Researcher: This site on a Sel1 repeat family protein from Pseudomonadaceae mixes exposed hydrophobic side chains with charged ones, and a nanobody has to cover the former without stranding the latter.

The target is: MRTLNVSSFIFGLAIHCAPVFASTLSPAAEQHYEQARSSLEQAQQMLADSKGFSAGKLEVVIDNANAELQKATELGHPAAAFFQARLILNMPGSDTEKRSQACSLLESWAEKGFVAAAVMNFRKCDRSYLRFDDASPEHQAVLRALSSSLAGSDPAQAHYPFPQDASQCFGAGATEIVALSQAQFRAEAEYILGSTQQPEDADTAKRLVAWLDASADHGCQMAMDPRPFLRKLSGNQ

The starting nanobody, numbered sequentially rather than by an antibody scheme, is: QVQLVESGGGLVQAGGSLRLSCAASGSPFRPNLMGWYRQAPGKQRELVAAILYDGDIDYADSVKGRFTLSRDNAKNTVYLQMNSLKPEDTAVYYCNVRFYRQYWGQGTQVTVSS

Predicted structure:
């Protein structure tokens, strides 16, 4: 007696495995994140209102966003961690301890493949780069986090796009906020890796060209201008 | 070759103002950072102010509120407006520009007399 159901058992098992387990985030984490995003959008609308707004009401809205971001971040939500860090790092007068914690959070997520966090970590947290200390362990750790973020899958893929303040690859040349996809953040990270390290010898120059090639392939026009110069230093014409 | 053209230094009385400028040319890179450092006789070179491509600025505490850094990305030029100058601001001021590596200007003397 031949079983007619062997193929349907195999197909049934394959159907159950793929889409349900792509996300590890709890519904509670997503709910806290969405509440925070709603509060942040409300705050942006209040700040843009030319007729003014209540400073006390704005403070309550921002406090609510912070509390919801904190809850979602504690539940392992990568996008909540990104917006929590962005809020702290963009706020004038935030204290050194809060800034340090935000930077550690970004570095941790960058090492897990979150490229938008890696880009913000470089832009907002690399104080050694601001002091032109390229050999510092701090600067090298930020560069390693950038390269790590480009390996493997991005834990925040489902939550792209994210805001980038003054994108070098995709901005209009002004200091505007541009929402970037995961692929566009990869191009930003690759551009940073190719344009912020010294080509002291041919081997280094070759690695920088490889980063700029990858960035250009991902749509960063800024990556095209330096390549001929670096190819000469690498010994490749 | 990268060239940095500095201007605007000189002698000024305490309380006066000066404006330094530095234009970068000769690189196919767009600068990631432009800024000013200073070195007084017998002292180490110190940051005065630096501006990133996106407009973020880092000022030394000793100059906050008195100095203003600005940048013209189209001209690859950075400006340092120095107001309320003090004798302790006397130093050689160096333009610094960061592409893939850092470049230094030859320096311009600022002297603030009592």
């Amino acid at each position: 007696m031949r079983t007619l159901n062997v193929s349907s058992f195999i197909f049934g098992l394959a159907i159950h495995c793929a889409p349900v387990f792509a996300s590890t985030l709890s519904p509670a984490a997503e709910q806290h994140y969405e509440q925070a995003r709603s509060s942040l959008e409300q705050a942006q609308q209040m700040l843009a209102d030319s007729k003014g707004f209540s400073a006390g009401k704005l403070e309550v809205v921002i406090d609510n966003a912070n509390a919801e971001l904190q809850k979602a971040t504690e539940l392992g939500h990568p996008a909540a961690a990104f917006f929590q860090a962005r809020l702290i790092l963009n706020m004038p007068g935030s204290d050194t301890e809060k800034r340090s914690q935000a930077c550690s959070l970004l570095e941790s997520w960058a090492e897990k493949g979150f490229v938008a966090a890696a880009v913000m970590n470089f832009r907002k947290c690399d104080r050694s780069y601001l002091r032109f200390d390229d050999a510092s362990p701090e600067h090298q750790a930020v560069l390693r986090a950038l390269s790590s973020s480009l390996a493997g899958s991005d834990p925040a893929q489902a939550h792209y796009p994210f805001p980038q303040d003054a994108s070098q690859c995709f901005g209009a040349g002004a200091t505007e906020i541009v929402a970037l996809s995961q692929a566009q953040f990869r191009a930003e990270a690759e551009y940073i890796l190719g344009s912020t390290q010294q080509p002291e010898d041919a081997d280094t120059a070759k690695r920088l060209v490889a980063w700029l090639d990858a960035s250009a392939d991902h749509g960063c026009q800024m990556a095209m201008d330096p390549r001929p110069f670096l190819r000469k230093l690498s010994g490749n014409q | 070759q990268v060239q940095l053209v500095e201007s605007g230094g000189g002698l000024v009385q305490a309380g006066g103002s000066l404006r330094l400028s530095c234009a970068a040319s000769g690189s196919p890179f767009r600068p990631n950072l432009m800024g000013w450092y200073r070195q007084a006789p017998g002292k180490q070179r110190e940051l005065v102010a630096a501006i990133l491509y996106d407009g973020d600025i880092d000022y030394a505490d000793s100059v906050k509120g008195r100095f203003t850094l600005s940048r013209d990305n189209a001209k690859n030029t950075v400006y340092l407006q120095m107001n309320s100058l003090k004798p302790e601001d006397t130093a050689v001021y160096y333009c610094n520009v960061r592409f893939y590596r850092q470049y230094w200007g030859q320096g311009t003397q600022v002297t603030v007399s009592s």

Modeller: Every structure and binding effect here is computed, not measured. In the starting model, the binder's L33, Y37 and CDR3 gather around target F132, while CDR1 and binder Y100 reach the helix carrying target M222, P226 and F229.

Researcher: What does F99Y do in CDR3?

Modeller: It comes out ahead in the prediction and becomes the reference. The phenylalanine only grazes target Y129 and S195, whereas tyrosine lies against M222 and D225 and hydrogen-bonds to D225. The added hydroxyl plausibly gives the ring a polar anchor.

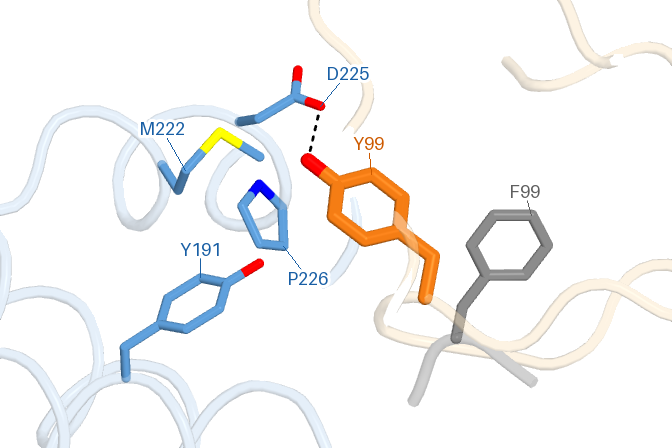
F99Y near target M222, D225 and P226, with the old side chain gray, the new one orange and target residues blue. Here and below, any dashes link polar atoms that lie close in one sampled model; the text counts only contacts that most of the models share.

Researcher: And P28Y in CDR1 with R101E in CDR3?

Modeller: The pair is predicted to weaken binding greatly. In the reference, binder P28 skims target D225 and binder R101 rests on F229; the candidate has no reliable placement. Losing proline's rigidity or bringing a negative charge toward this helix could be responsible.

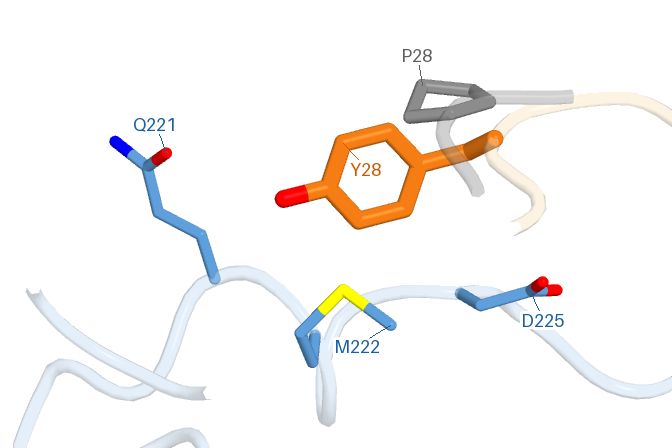
P28Y beside target Q221, M222 and D225.

Researcher: What about D56Y in CDR2 with Y100G in CDR3?

Modeller: That falls far behind in the prediction, with no dependable pose. It removes both binder D56's salt bridge to target R127 and the ring that covers target P226 and F229. Either loss could be costly.

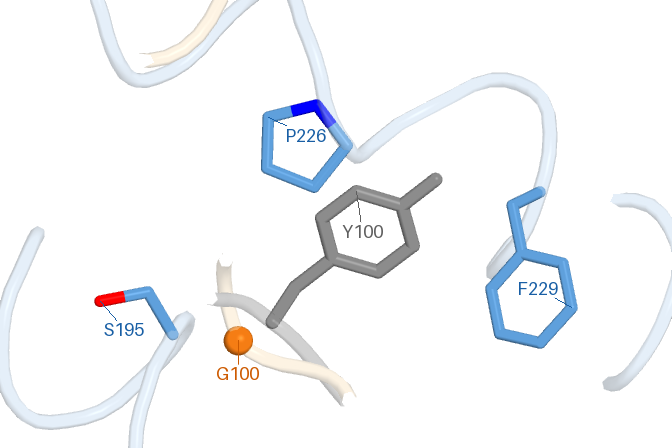
Y100G overlaid on the earlier pose, with target S195, P226 and F229.

Researcher: How does D54S in CDR2 fare with R98K in CDR3?

Modeller: The candidate is predicted to strengthen binding, and both substitutions carry forward. Serine trades a salt bridge with target K124 for packing against R123 and K124. Lysine keeps the bridge to target D134 but gives up arginine's packing on Y129 and F132. Binder N32 and Y100 gain hydrogen bonds to the target backbone at S195 and G194, so a better overall seating may explain the gain.

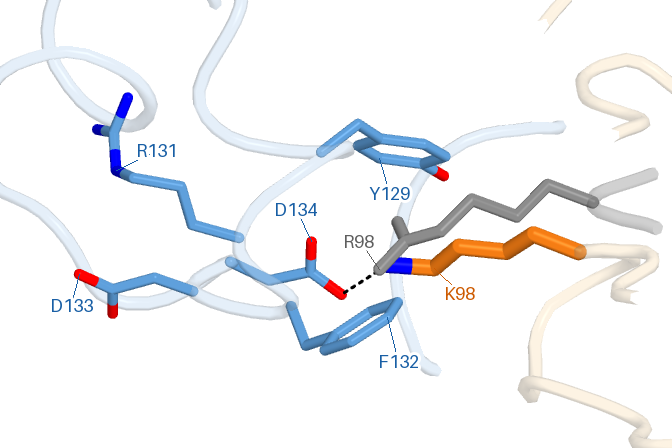
R98K with target Y129, F132 and D134.

Researcher: Suppose we add G55L in CDR2 and N96W in CDR3?

Modeller: Predicted binding is much weaker. Leucine reaches target A174, where glycine just brushed A166, and tryptophan presses on F132, which asparagine hardly met. But the backbone hydrogen bonds just gained disappear, as does binder Y99's contact with target P226. The extra bulk may shift the binder.

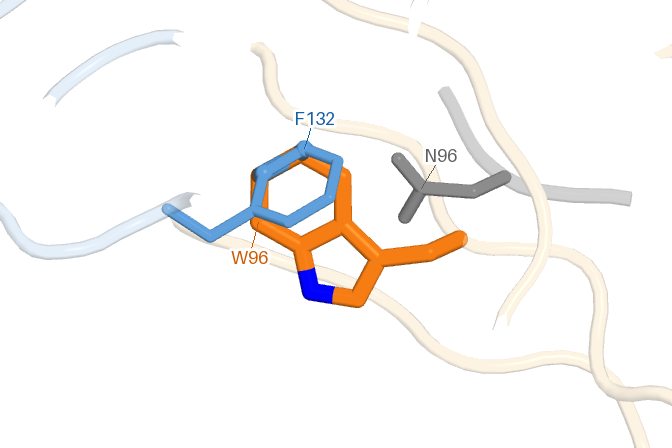
N96W next to target F132.

Researcher: What happens with D56Q alone?

Modeller: It comes out behind in the prediction. In this reference the aspartate pairs with target K124. Glutamine instead touches R123 and hydrogen-bonds to its backbone, while the bonds to target S195 and G194 are lost. A neutral amide seems a poor replacement for the charge.

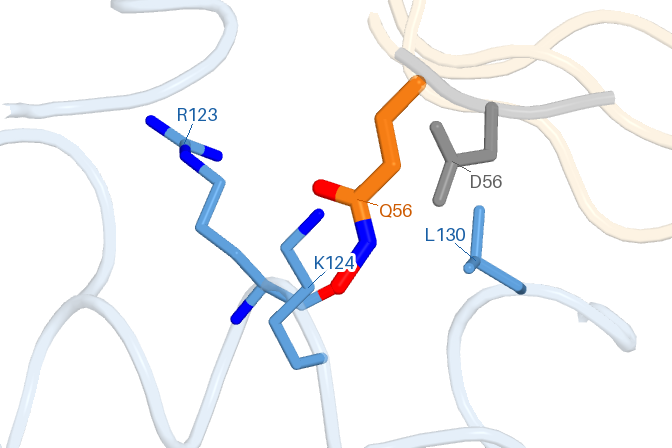
D56Q near target R123, K124 and L130.

Researcher: And P28N with A50Y in CDR2?

Modeller: Together they are predicted to weaken binding sharply, and the model cannot place the binder with confidence. Binder P28 and A50 only skirt target D225 and L130, respectively. Tyrosine may not fit in alanine's space, though the change at 28 could also contribute.

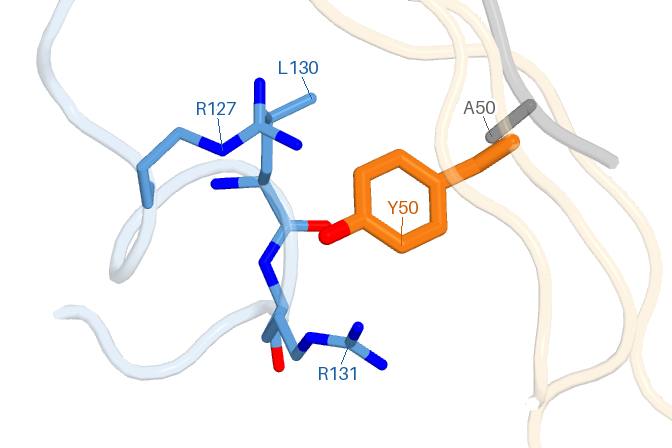
A50Y with target R127, L130 and R131.

Researcher: What about A50F with Q102D in CDR3?

Modeller: This too lands far behind in the prediction, without a trustworthy pose. Another ring at 50 hints at crowding near target L130. However, aspartate also puts a charge where glutamine lay against target F132, so the cause stays open.

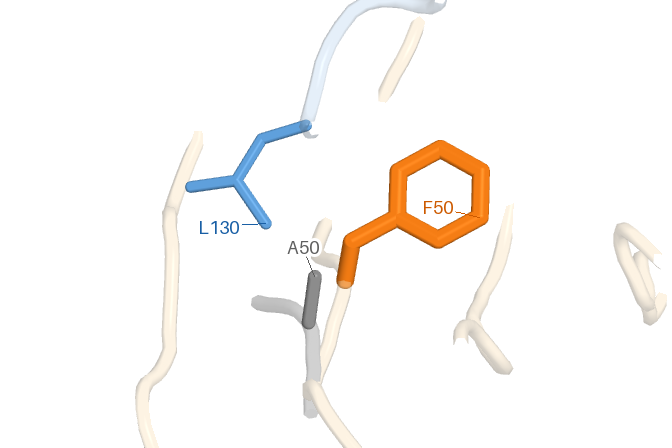
A50F beside target L130.

Researcher: How do R30K in CDR1 and S54I do?

Modeller: They are predicted to weaken binding substantially. Arginine lies against target M222, but lysine finds no stable partner. Isoleucine keeps target R123 and exchanges K124 for A166, while binder N32 loses its hydrogen bonds to target Q168 and S195.

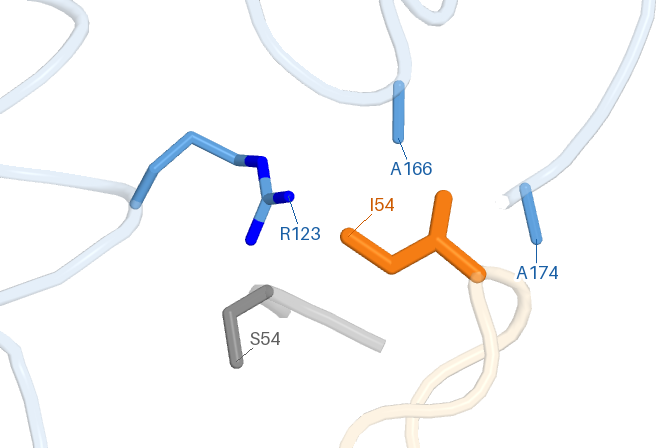
S54I near target R123, A166 and A174, with the old binder overlaid on the new pose.

Researcher: What if Y99F restores the original phenylalanine?

Modeller: It comes out level in the prediction, so tyrosine stays. The ring leaves target P226 and only brushes S195, while binder P28 picks up P226 and F229, perhaps compensating. The hydroxyl's value apparently depends on the surrounding sequence.

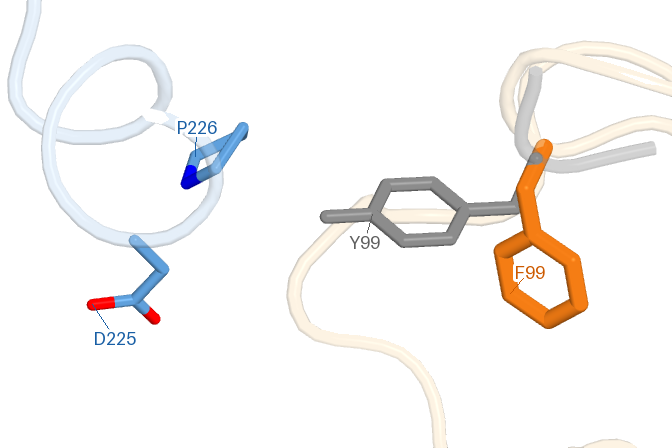
Y99F with target D225 and P226.

Researcher: And S54I by itself?

Modeller: It trails far behind in the prediction, so it needs no help from R30K to do damage. Isoleucine touches target R123 and Q168 rather than R123 and K124, and binder D56 loses its salt bridge to K124. A branched hydrocarbon probably suits this polar edge badly.

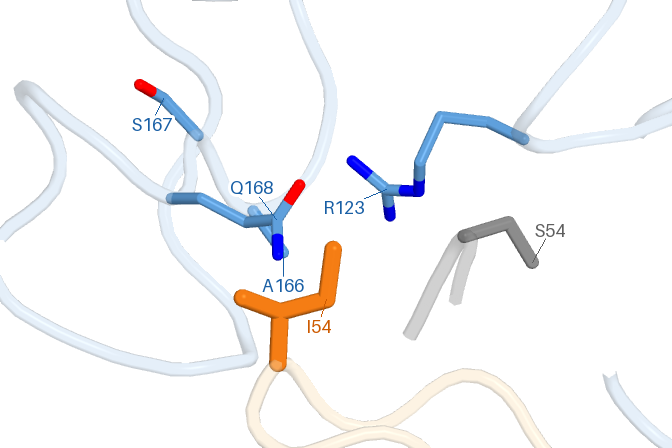
S54I near target R123, A166 and Q168, with the old binder overlaid on the new pose.

Researcher: What does S54H do with D58F, also in CDR2?

Modeller: The pair comes out ahead in the prediction and becomes the reference. Histidine gives up serine's contact with target K124 but stays against R123 and hydrogen-bonds to its backbone. Phenylalanine exchanges a salt bridge with target R127 for packing on L130 and R131. A polar ring at the edge and a hydrophobic ring beside leucine both make chemical sense, but their contributions cannot be separated.

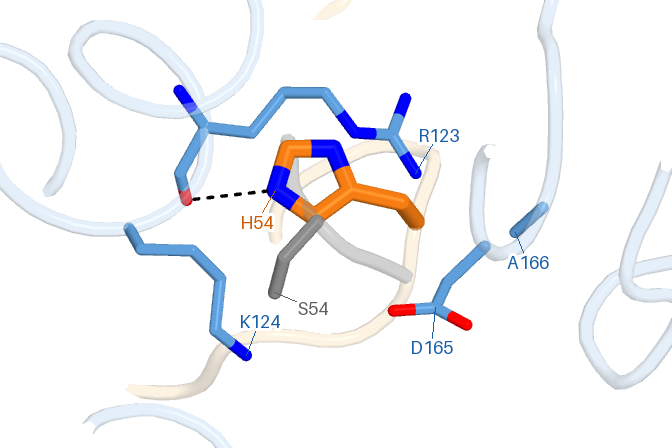
S54H with target R123, K124 and A166.

Researcher: How does D56Q behave in this background?

Modeller: Here it is predicted to weaken binding severely. The salt bridge to target K124 is removed and no convincing pose remains. With the aspartates at 54 and 58 replaced, CDR2 may depend more heavily on this one.

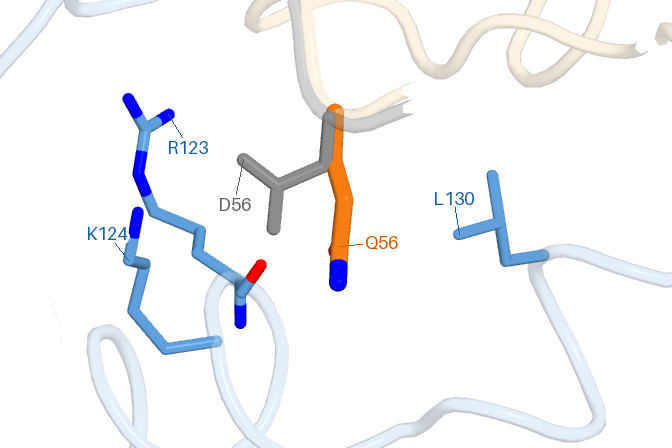
D56Q overlaid on the earlier pose, with target R123, K124 and L130.

Researcher: And I51S in CDR2 with N96I?

Modeller: The prediction is about even, and neither is kept. Position 51 remains marginal to target L130, and isoleucine at 96 meets F132 as asparagine does in this reference. Binder H54 gains a hydrogen bond to target A166's backbone while N32 loses one to Q168, and such exchanges may cancel.

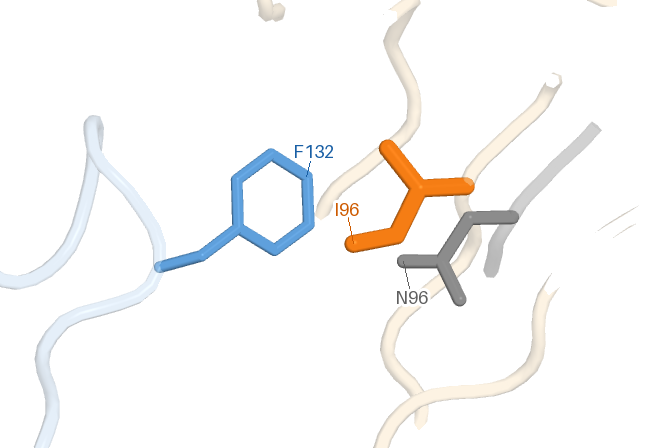
N96I beside target F132.

Researcher: What about P28T?

Modeller: It is predicted to strengthen binding and is carried forward. Threonine, like proline, only just reaches target D225, so the contacts do not explain the gain.

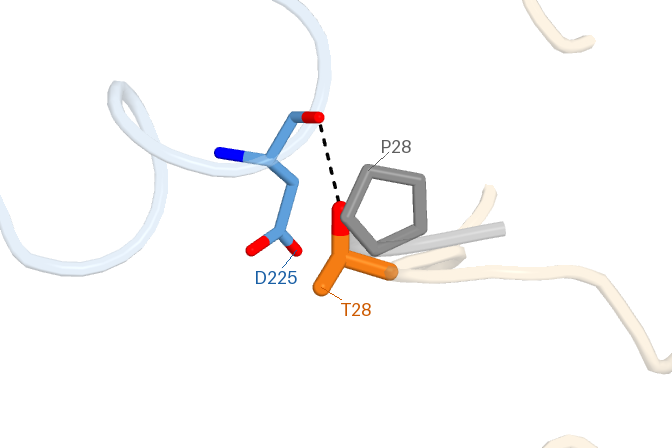
P28T near target D225.

Researcher: And D56F?

Modeller: That candidate ends up far behind in the prediction, with no credible pose. Aspartate both packs against target K124 and pairs with its charge. A phenyl ring cannot form that salt bridge, which fits the results for glutamine and tyrosine here.

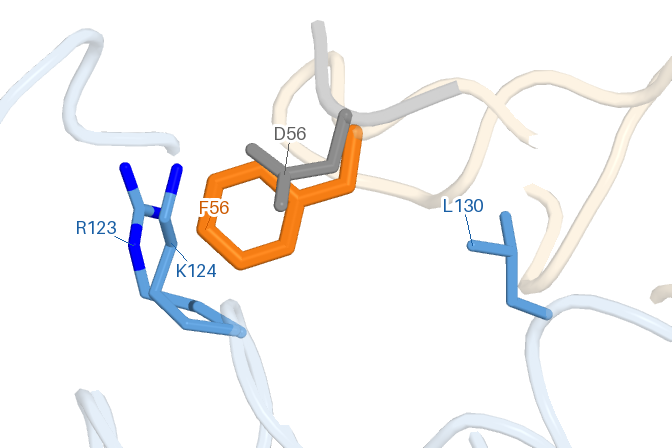
D56F overlaid on the earlier pose, with target R123, K124 and L130.

Researcher: Which design is best overall?

Modeller: The one carrying P28T, D54H, D58F, R98K and F99Y. It comes out far ahead of the start in the prediction, with a confidently modelled interface.

Its sequence is: QVQLVESGGGLVQAGGSLRLSCAASGSTFRPNLMGWYRQAPGKQRELVAAILYHGDIFYADSVKGRFTLSRDNAKNTVYLQMNSLKPEDTAVYYCNVKYYRQYWGQGTQVTVSS

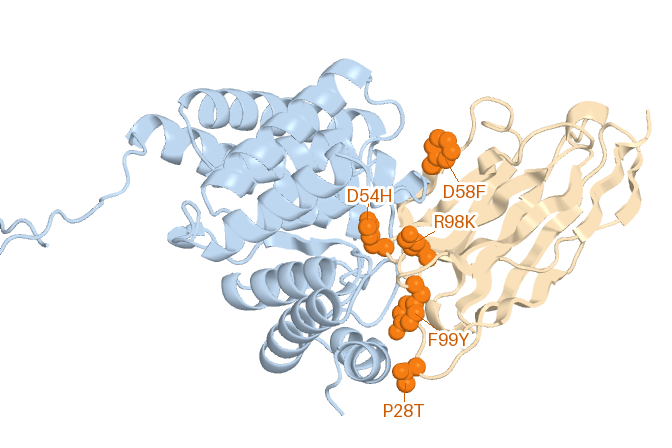
The final complex, with the target pale blue, the binder pale orange and side chains that differ from the start as orange spheres.

Researcher: So what does this target want from a binder?

Modeller: The predictions favor hydrophobic cover for target L130 and F132, supplied by binder L33, Y37, L47, A50, L52 and F58. On the other side, aromatic Y99 and Y100 meet target P226, with Y100 extending over F229 and L230.

Around these patches they favor matched charges: binder D56 with target K124, K98 with D134, and R30 with D225. Binder N32 supplies hydrogen bonds to target Q168 and S195, position 54 does best with a polar residue, and threonine is preferred to proline at 28.

The clearest things to avoid are removing the charge at 56 and placing isoleucine at 54. Rings at 50, added bulk at 55 with tryptophan at 96, and loss of the ring at 100 also look unfavorable, though that evidence comes only from paired substitutions.